Side-chain swaps in a minibinder against a BlaI/MecI/CopY family regulator

The target was a BlaI/MecI/CopY family transcriptional regulator from a Gemmatimonadales bacterium.

Target sequence: MNGLPEDVRTFLHQHVDSVEQLEVLLLLWRAPERGWTSEEVATAVYSHPSSVVRRLAMLLGQGLLREREPGCYQYAPRTADLHDTVTRLDHTYRERRVAVVTLIASKPIENVRAFSDAFRIRRKKEE

Starting binder: NEIKAEILRKLRELLERYAEMNPSIAEKIFELLEEAENAESEEEFLAYLYEIMERFRPLTEIYDEFLRRRQ

The predicted pose of the binder on its target:
Amino acid sequence: MNGLPEDVRTFLHQHVDSVEQLEVLLLLWRAPERGWTSEEVATAVYSHPSSVVRRLAMLLGQGLLREREPGCYQYAPRTADLHDTVTRLDHTYRERRVAVVTLIASKPIENVRAFSDAFRIRRKKEE
Amino acid sequence: NEIKAEILRKLRELLERYAEMNPSIAEKIFELLEEAENAESEEEFLAYLYEIMERFRPLTEIYDEFLRRRQ
Repeated sequence: MNGLPEDVRTFLHQHVDSVEQLEVLLLLWRAPERGWTSEEVATAVYSHPSSVVRRLAMLLGQGLLREREPGCYQYAPRTADLHDTVTRLDHTYRERRVAVVTLIASKPIENVRAFSDAFRIRRKKEE
Repeated sequence: NEIKAEILRKLRELLERYAEMNPSIAEKIFELLEEAENAESEEEFLAYLYEIMERFRPLTEIYDEFLRRRQ
């Protein structure tokens, strides 16, 4: 088995392009009955409100949040399957943080090239 | 290892120049830096470095320079 569950890997690929995005999602998932402003979210995830506004808009468009009134966001996954995946994602992130962050950071070209170059240099002949 | 130590030294120097950074964000970055220093693998180190980069744009310039130097 590879490090991460397949549905979690697919979800991260499709919906999560930054650790900030992941932490905003899981913050709201943890308190599913609460509405949040962008300022409250930014404080809780140690980020800037302007960046968080973009993340909330993305999650809203992805069917993971609803806007209860303007500027008030709440976890509201469109389907039960999405909810199950986010729940497994939270567990996976807590247990396998480095693997999750590495997957998010491993955008196709840049991360692979950097690791390959470092690995190739270190593989010089040795007895 | 030498590469890890060089990156951490440059990052600490850069953070000192940006001392007026938001205190809560700065505190989080120093927490991540401690985790990076204690990392037991290159993968772990780079994961924490990535989290710092998301919060601290000037590190992106150091990271890009480091990658260019390796080529």

All structures and effects described here came from computation, and none was measured in an experiment.

Variant 1. The first swap was R55W, in binder helix 3. The arginine had formed a salt bridge with target E23 and hydrogen bonds to the backbone of target V45 and Y46. The change was predicted to be strongly deleterious, and no reliable pose emerged. In this sequence, tryptophan apparently could not make up for those polar links.

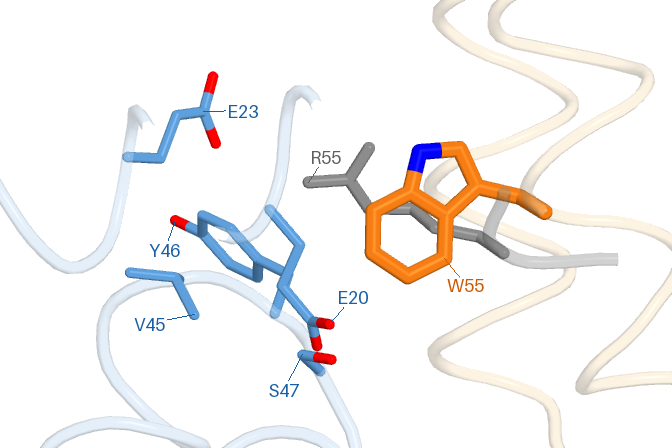
R55W laid onto the starting pose, with the old side chain gray, the new one orange, and target E20, E23, V45, Y46 and S47 blue. Dashes in these pictures mark polar contacts in a single prediction; a bond that most other predictions lack is treated as absent in the text.

Variant 2. L67S replaced a leucine near the end of helix 3 that had rested on target A114. The swap was predicted to be neutral and was not kept. Serine made no lasting contact, and the pose shifted, bringing binder I62 against target H48. The leucine contact was probably dispensable.

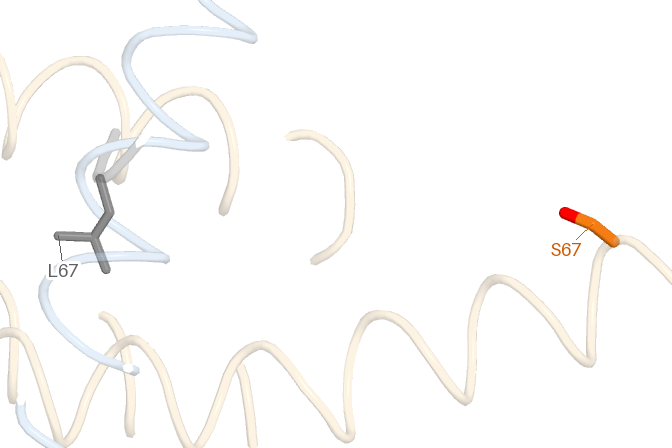
L67S with the old binder laid onto the new pose and no target residue near enough to draw.

Variant 3. I25P, Y50R and R70P were combined. Binder I25 had touched target Y46 and S47, Y50 had touched target V19 and A105, and R70 had touched target A118. Predicted binding was much weaker, with no dependable pose. Proline can disrupt helices and arginine is a poor match for nonpolar surfaces, so any of the three could have been responsible.

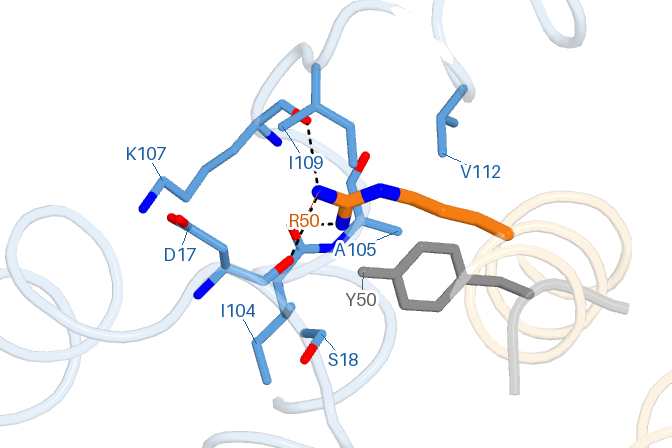
Y50R among target D17, S18, I104, A105 and V112.

Variant 4. E51L changed a helix 3 glutamate that lay against target V19 and V101, paired with target R97 and sat near the like charge of target E23. It was computed to be favorable, and this variant became the parent sequence. Leucine kept both valine contacts in a shifted pose. Placing a nonpolar group there and removing the repulsion probably outweighed the lost salt bridge.

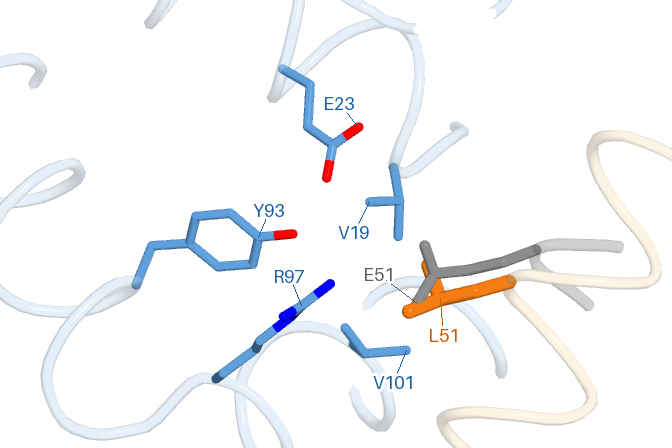
E51L beside target V19, E23, R97 and V101.

Variant 5. L33I, M53E and R55W were made in the new parent sequence. Binder L33 and M53 had no steady contacts, while R55 still held target E23, V45 and Y46. The set was computed to be highly unfavorable and gave no trustworthy pose. This resembled variant 1, although the other two swaps may have contributed.

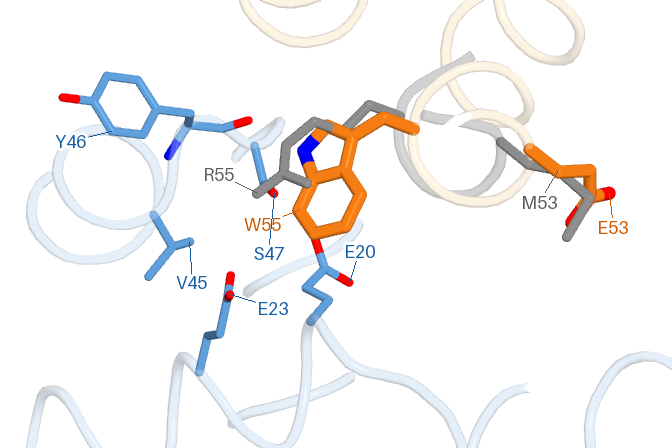
R55W and M53E laid onto the parent pose, with target E20, E23, V45 and Y46.

Variant 6. K28R and L32V in helix 2 were joined by E44F in helix 3. Binder K28 had lain on target Y46 near the positive R97, while L32 and E44 had grazed target R97 and V98, respectively. Predicted binding fell sharply. R28 gained a salt bridge to target E23 and F44 settled on target V98, but binder E43 lost its hold on target V98 and T102, and binder R55 lost its hydrogen bond to target Y46. Those losses may have outweighed the gains.

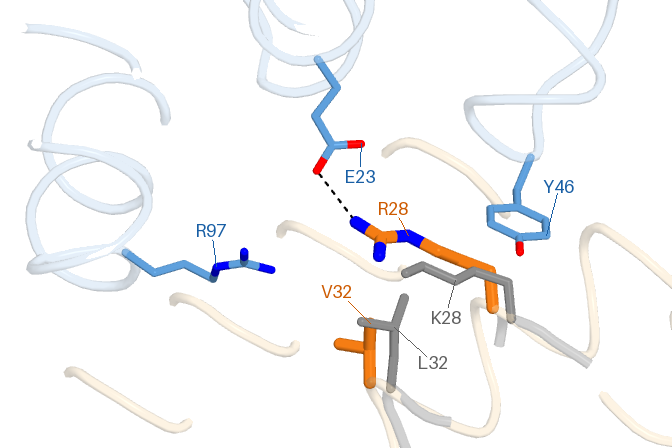
K28R and L32V near target E23, Y46 and R97.

Variant 7. The swaps were I25V, E44I and L51S. Binder I25 had contacted target Y46, S47 and H48, E44 had brushed target V98, and L51 had covered target V19 and V101. Together they were predicted to be very deleterious, leaving the pose uncertain. A small polar serine against two valines was a plausible cause, but it was not tested alone.

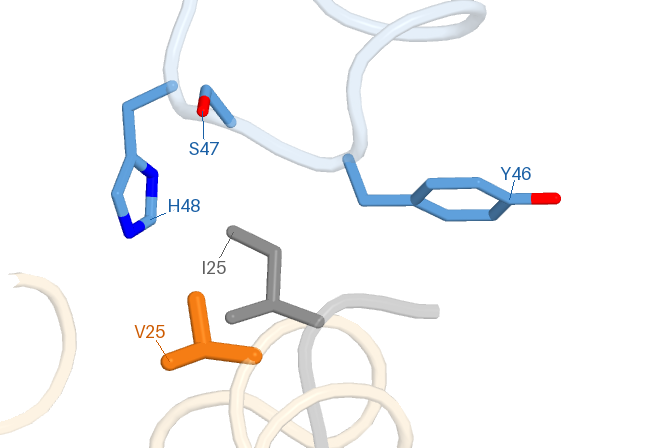
I25V laid onto the parent pose, next to target Y46, S47 and H48.

Variant 8. M53E was tried alone, at a helix 3 position without a steady target contact. It was computed to be unfavorable. The glutamate reached target F115 in a shifted pose, and binder L14 and I62 met target F119 and H48, while binder E43 lost its hydrogen bond to target T102. These contacts did not clearly explain the decline.

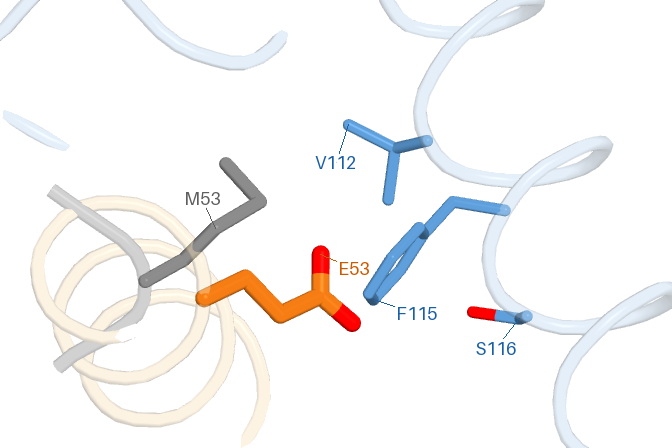
M53E with the old binder laid onto the new pose, beside target V112, F115 and S116.

Variant 9. M53E, R55W and P58I were combined in helix 3. Binder M53 and P58 had lacked steady contacts, and R55 had bonded to target E23, V45 and Y46. Predicted binding was stronger, and all three swaps entered the parent sequence. In a shifted pose, E53 met target F115, I58 met target S51, and W55 lay on target V19 and E20 while hydrogen bonding to the Y46 backbone. Binder K28 took over the salt bridge to target E23, binder E61 paired with target R54, and binder I62 reached target H48. Removing the proline may have let the helix seat differently and accommodate tryptophan, though P58I was never isolated.

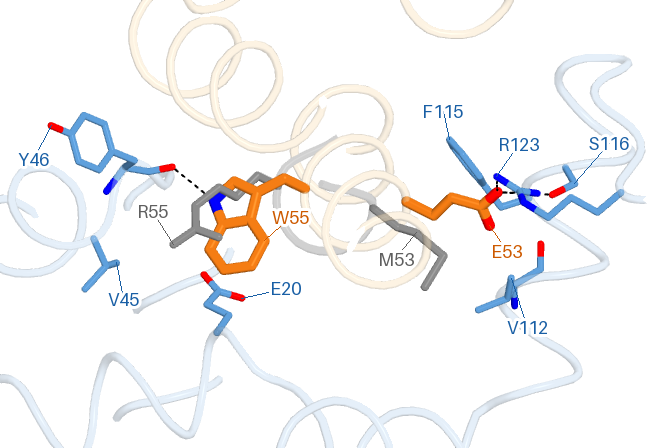
R55W and M53E with the old binder laid onto the new pose, among target E20, V45, Y46, V112 and F115.

Variant 10. L11W, E44M and E53W came next. Binder L11, in helix 1, had no regular contact, E44 lay on target V98, and E53 on target F115. The combination was predicted to be neutral and was set aside. W11 reached target F115 and F119, M44 and W53 kept their positions' partners, and binder Y50 lost target V112. Extra aromatic contact around the phenylalanines evidently brought no net gain.

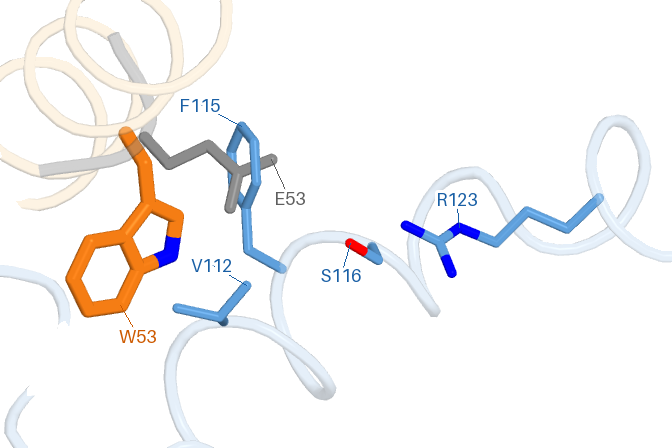
E53W near target V112, F115, S116 and R123.

Variant 11. This variant carried I7V, A47F and E53Q. Binder I7 had no steady partner, A47 sat against target V101, and E53 against target F115. The computed effect was strongly unfavorable. F47 spread over target R97, V98 and V101, Q53 stayed on F115, and V7 grazed target F119. However, binder L51 lost target V101 and binder K28 lost its salt bridge, suggesting that the bulky ring displaced more useful contacts.

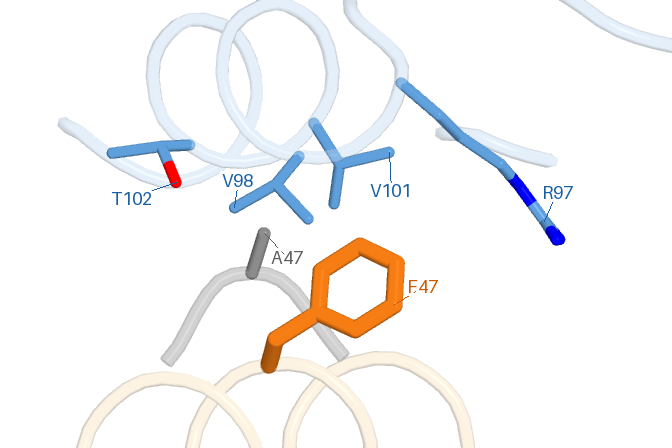
A47F beside target R97, V98, V101 and T102.

Variant 12. L11F, E43D and Y50H were made together. Binder L11 had no lasting contact and E43 only brushed target V98, whereas Y50 touched target V19, A105, P108 and V112. Predicted binding dropped steeply, and no reliable pose was found. The likeliest cause was a smaller, more polar ring in that nonpolar patch, although the swaps were not separated.

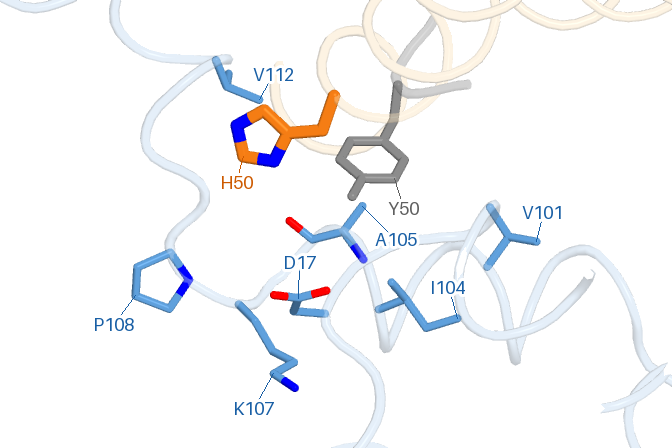
Y50H among target V101, I104, A105, P108 and V112.

Variant 13. E44W, L49M and I62T all fell in helix 3. Binder E44 had contacted target V98, L49 had no steady partner, and I62 had rested on target H48. The set was predicted to be severely deleterious, with no well-defined complex. Crowding at position 44 or lost nonpolar surface at 62 could have contributed.

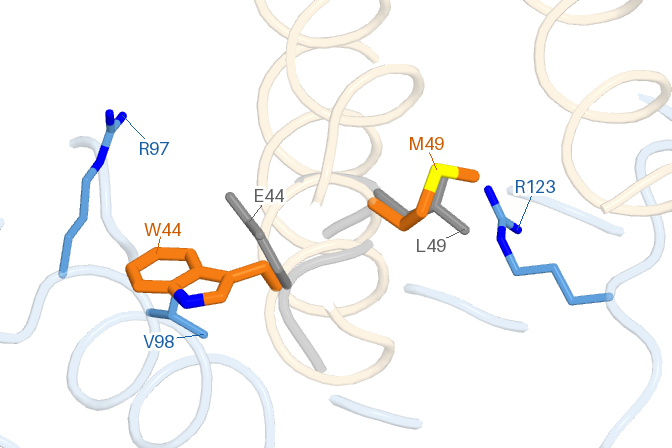
L49M and E44W laid onto the parent pose, with target R97, V98 and R123.

Variant 14. L32Y enlarged a helix 2 residue that had no steady contact. Predicted binding was essentially unchanged, and the parent sequence was retained. The tyrosine only skimmed target E23 and R97, probably too lightly to matter, and binder Y50 lost target V112.

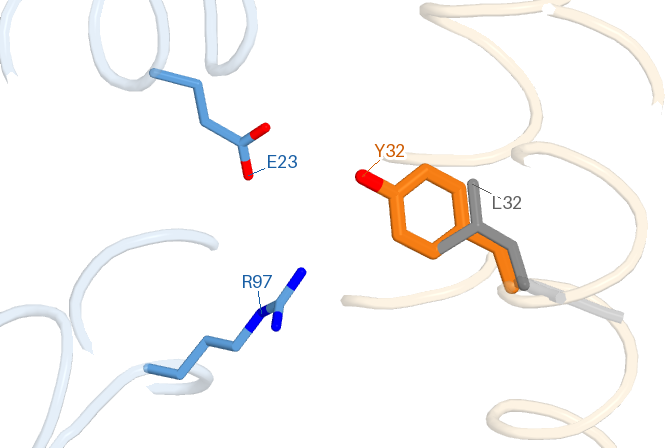
L32Y near target E23 and R97.

Variant 15. R57G removed a helix 3 side chain that had just reached target N111. The swap was computed to be neutral and was not carried forward. In a shifted pose, glycine grazed target F115, binder Y50 gained target I109, and binder E61 lost its salt bridge to target R54. Neither that pair nor the arginine appeared essential.

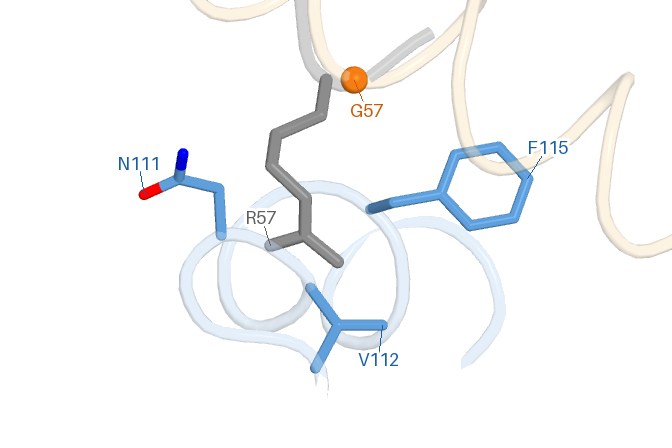
R57G beside target N111, V112 and F115.

Variant 16. The swaps were I25Y, K28Q and E42P. Binder I25 had touched target S47, K28 had paired with target E23 and lain on Y46, and E42 had no steady contact. They were computed to be very unfavorable, and the pose could not be placed reliably. Added bulk, the lost charge and a proline in helix 3 were all possible reasons.

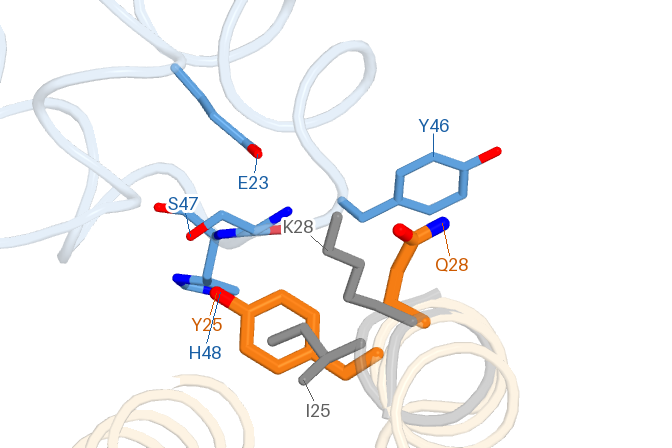
I25Y and K28Q laid onto the parent pose, with target E23, Y46, S47 and H48.

Variant 17. L49W, R57S and T60L altered helix 3. Of these binder positions, only R57 had touched the target, lightly at N111. The predicted effect was neutral, so the parent sequence stood. S57 hydrogen bonded to the target N111 backbone, L60 lay on target F115 and A118, and W49 brushed F115. As in variant 10, more contact in this region seemed to add little.

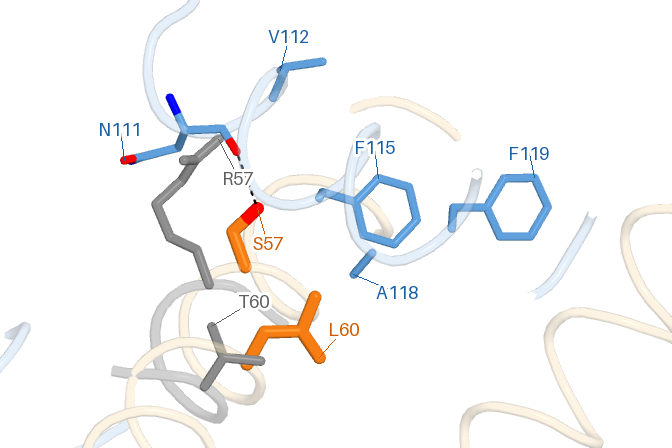
R57S and T60L near target N111, F115, A118 and F119.

Variant 18. L14F and Y18M in helix 1 were combined with S24W in helix 2. Binder L14 had grazed target F119, S24 had grazed target Y46, and Y18 had no regular partner. Predicted binding was far weaker, without a credible pose. Such light contacts did not explain the loss, though larger side chains may have disturbed the binder's fold or its approach.

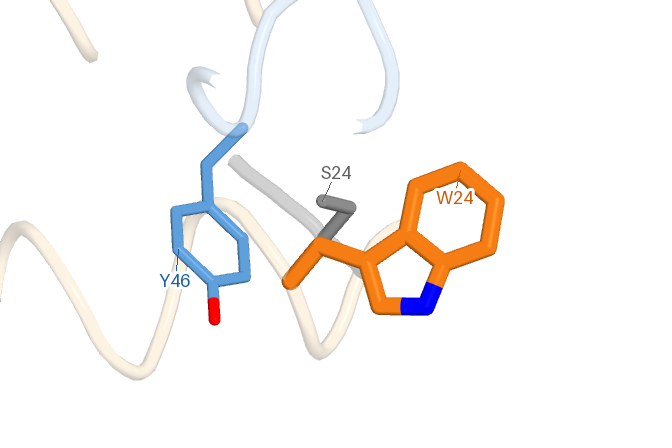
S24W next to target Y46.

Variant 19. E27K, E53L and W55Y were combined. Binder E27 had brushed target Y46, E53 had touched target F115, and W55 had covered target V19 and E20 and bonded to the Y46 backbone. The variant was predicted to be deleterious. The pose shifted, leaving K27 without a steady partner, L53 on target V112 and F115, and Y55 on target Y46 alone. Binder K28 lost its salt bridge, and binder E54 lost its contact with target S18 and its hydrogen bond to the V19 backbone. A looser grip around target V19 probably accounted for the decline.

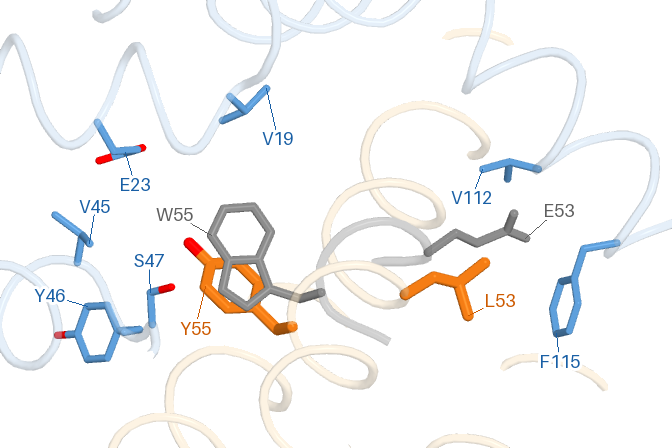
W55Y and E53L among target V19, E23, Y46, V112 and F115.

The best design was variant 9, carrying E51L, M53E, R55W and P58I. Its interface was modelled with confidence, and its predicted binding was far stronger than that of the starting binder.

Final binder: NEIKAEILRKLRELLERYAEMNPSIAEKIFELLEEAENAESEEEFLAYLYLIEEWFRILTEIYDEFLRRRQ

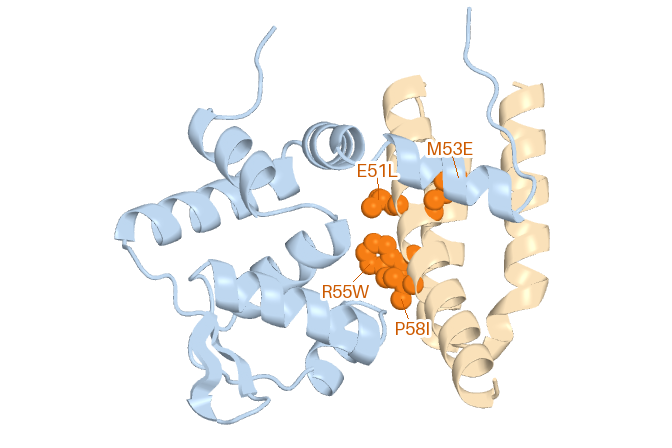
The final complex, with the target pale blue, the binder pale orange and the changed side chains as orange spheres.

For this target, the predictions favored an interface carried mainly by binder helix 3. At its center were nonpolar L51 on target V19 and V101, aromatic Y50 across target V19, A105, P108 and V112, and small A47 against target V101. Binder E54 supplied hydrogen bonds to the backbone of target V19 and E20. Tryptophan suited binder position 55 only in sequences that also had I58, where binder K28 paired with target E23. Binder I25 and I62 added contacts with the target's S47 and H48 loop.

The predictions disfavored variants with polar replacements at binder positions 50 or 51, bulk at 47, or new helical prolines, although each of these came with other swaps. Extra packing around target F115 and F119 brought no clear benefit, and binder positions 32, 57 and 67 tolerated change. Of the retained swaps, only E51L was predicted to help on its own. M53E and R55W were each computed to be unfavorable alone, so the predictions favored them only as a set with P58I.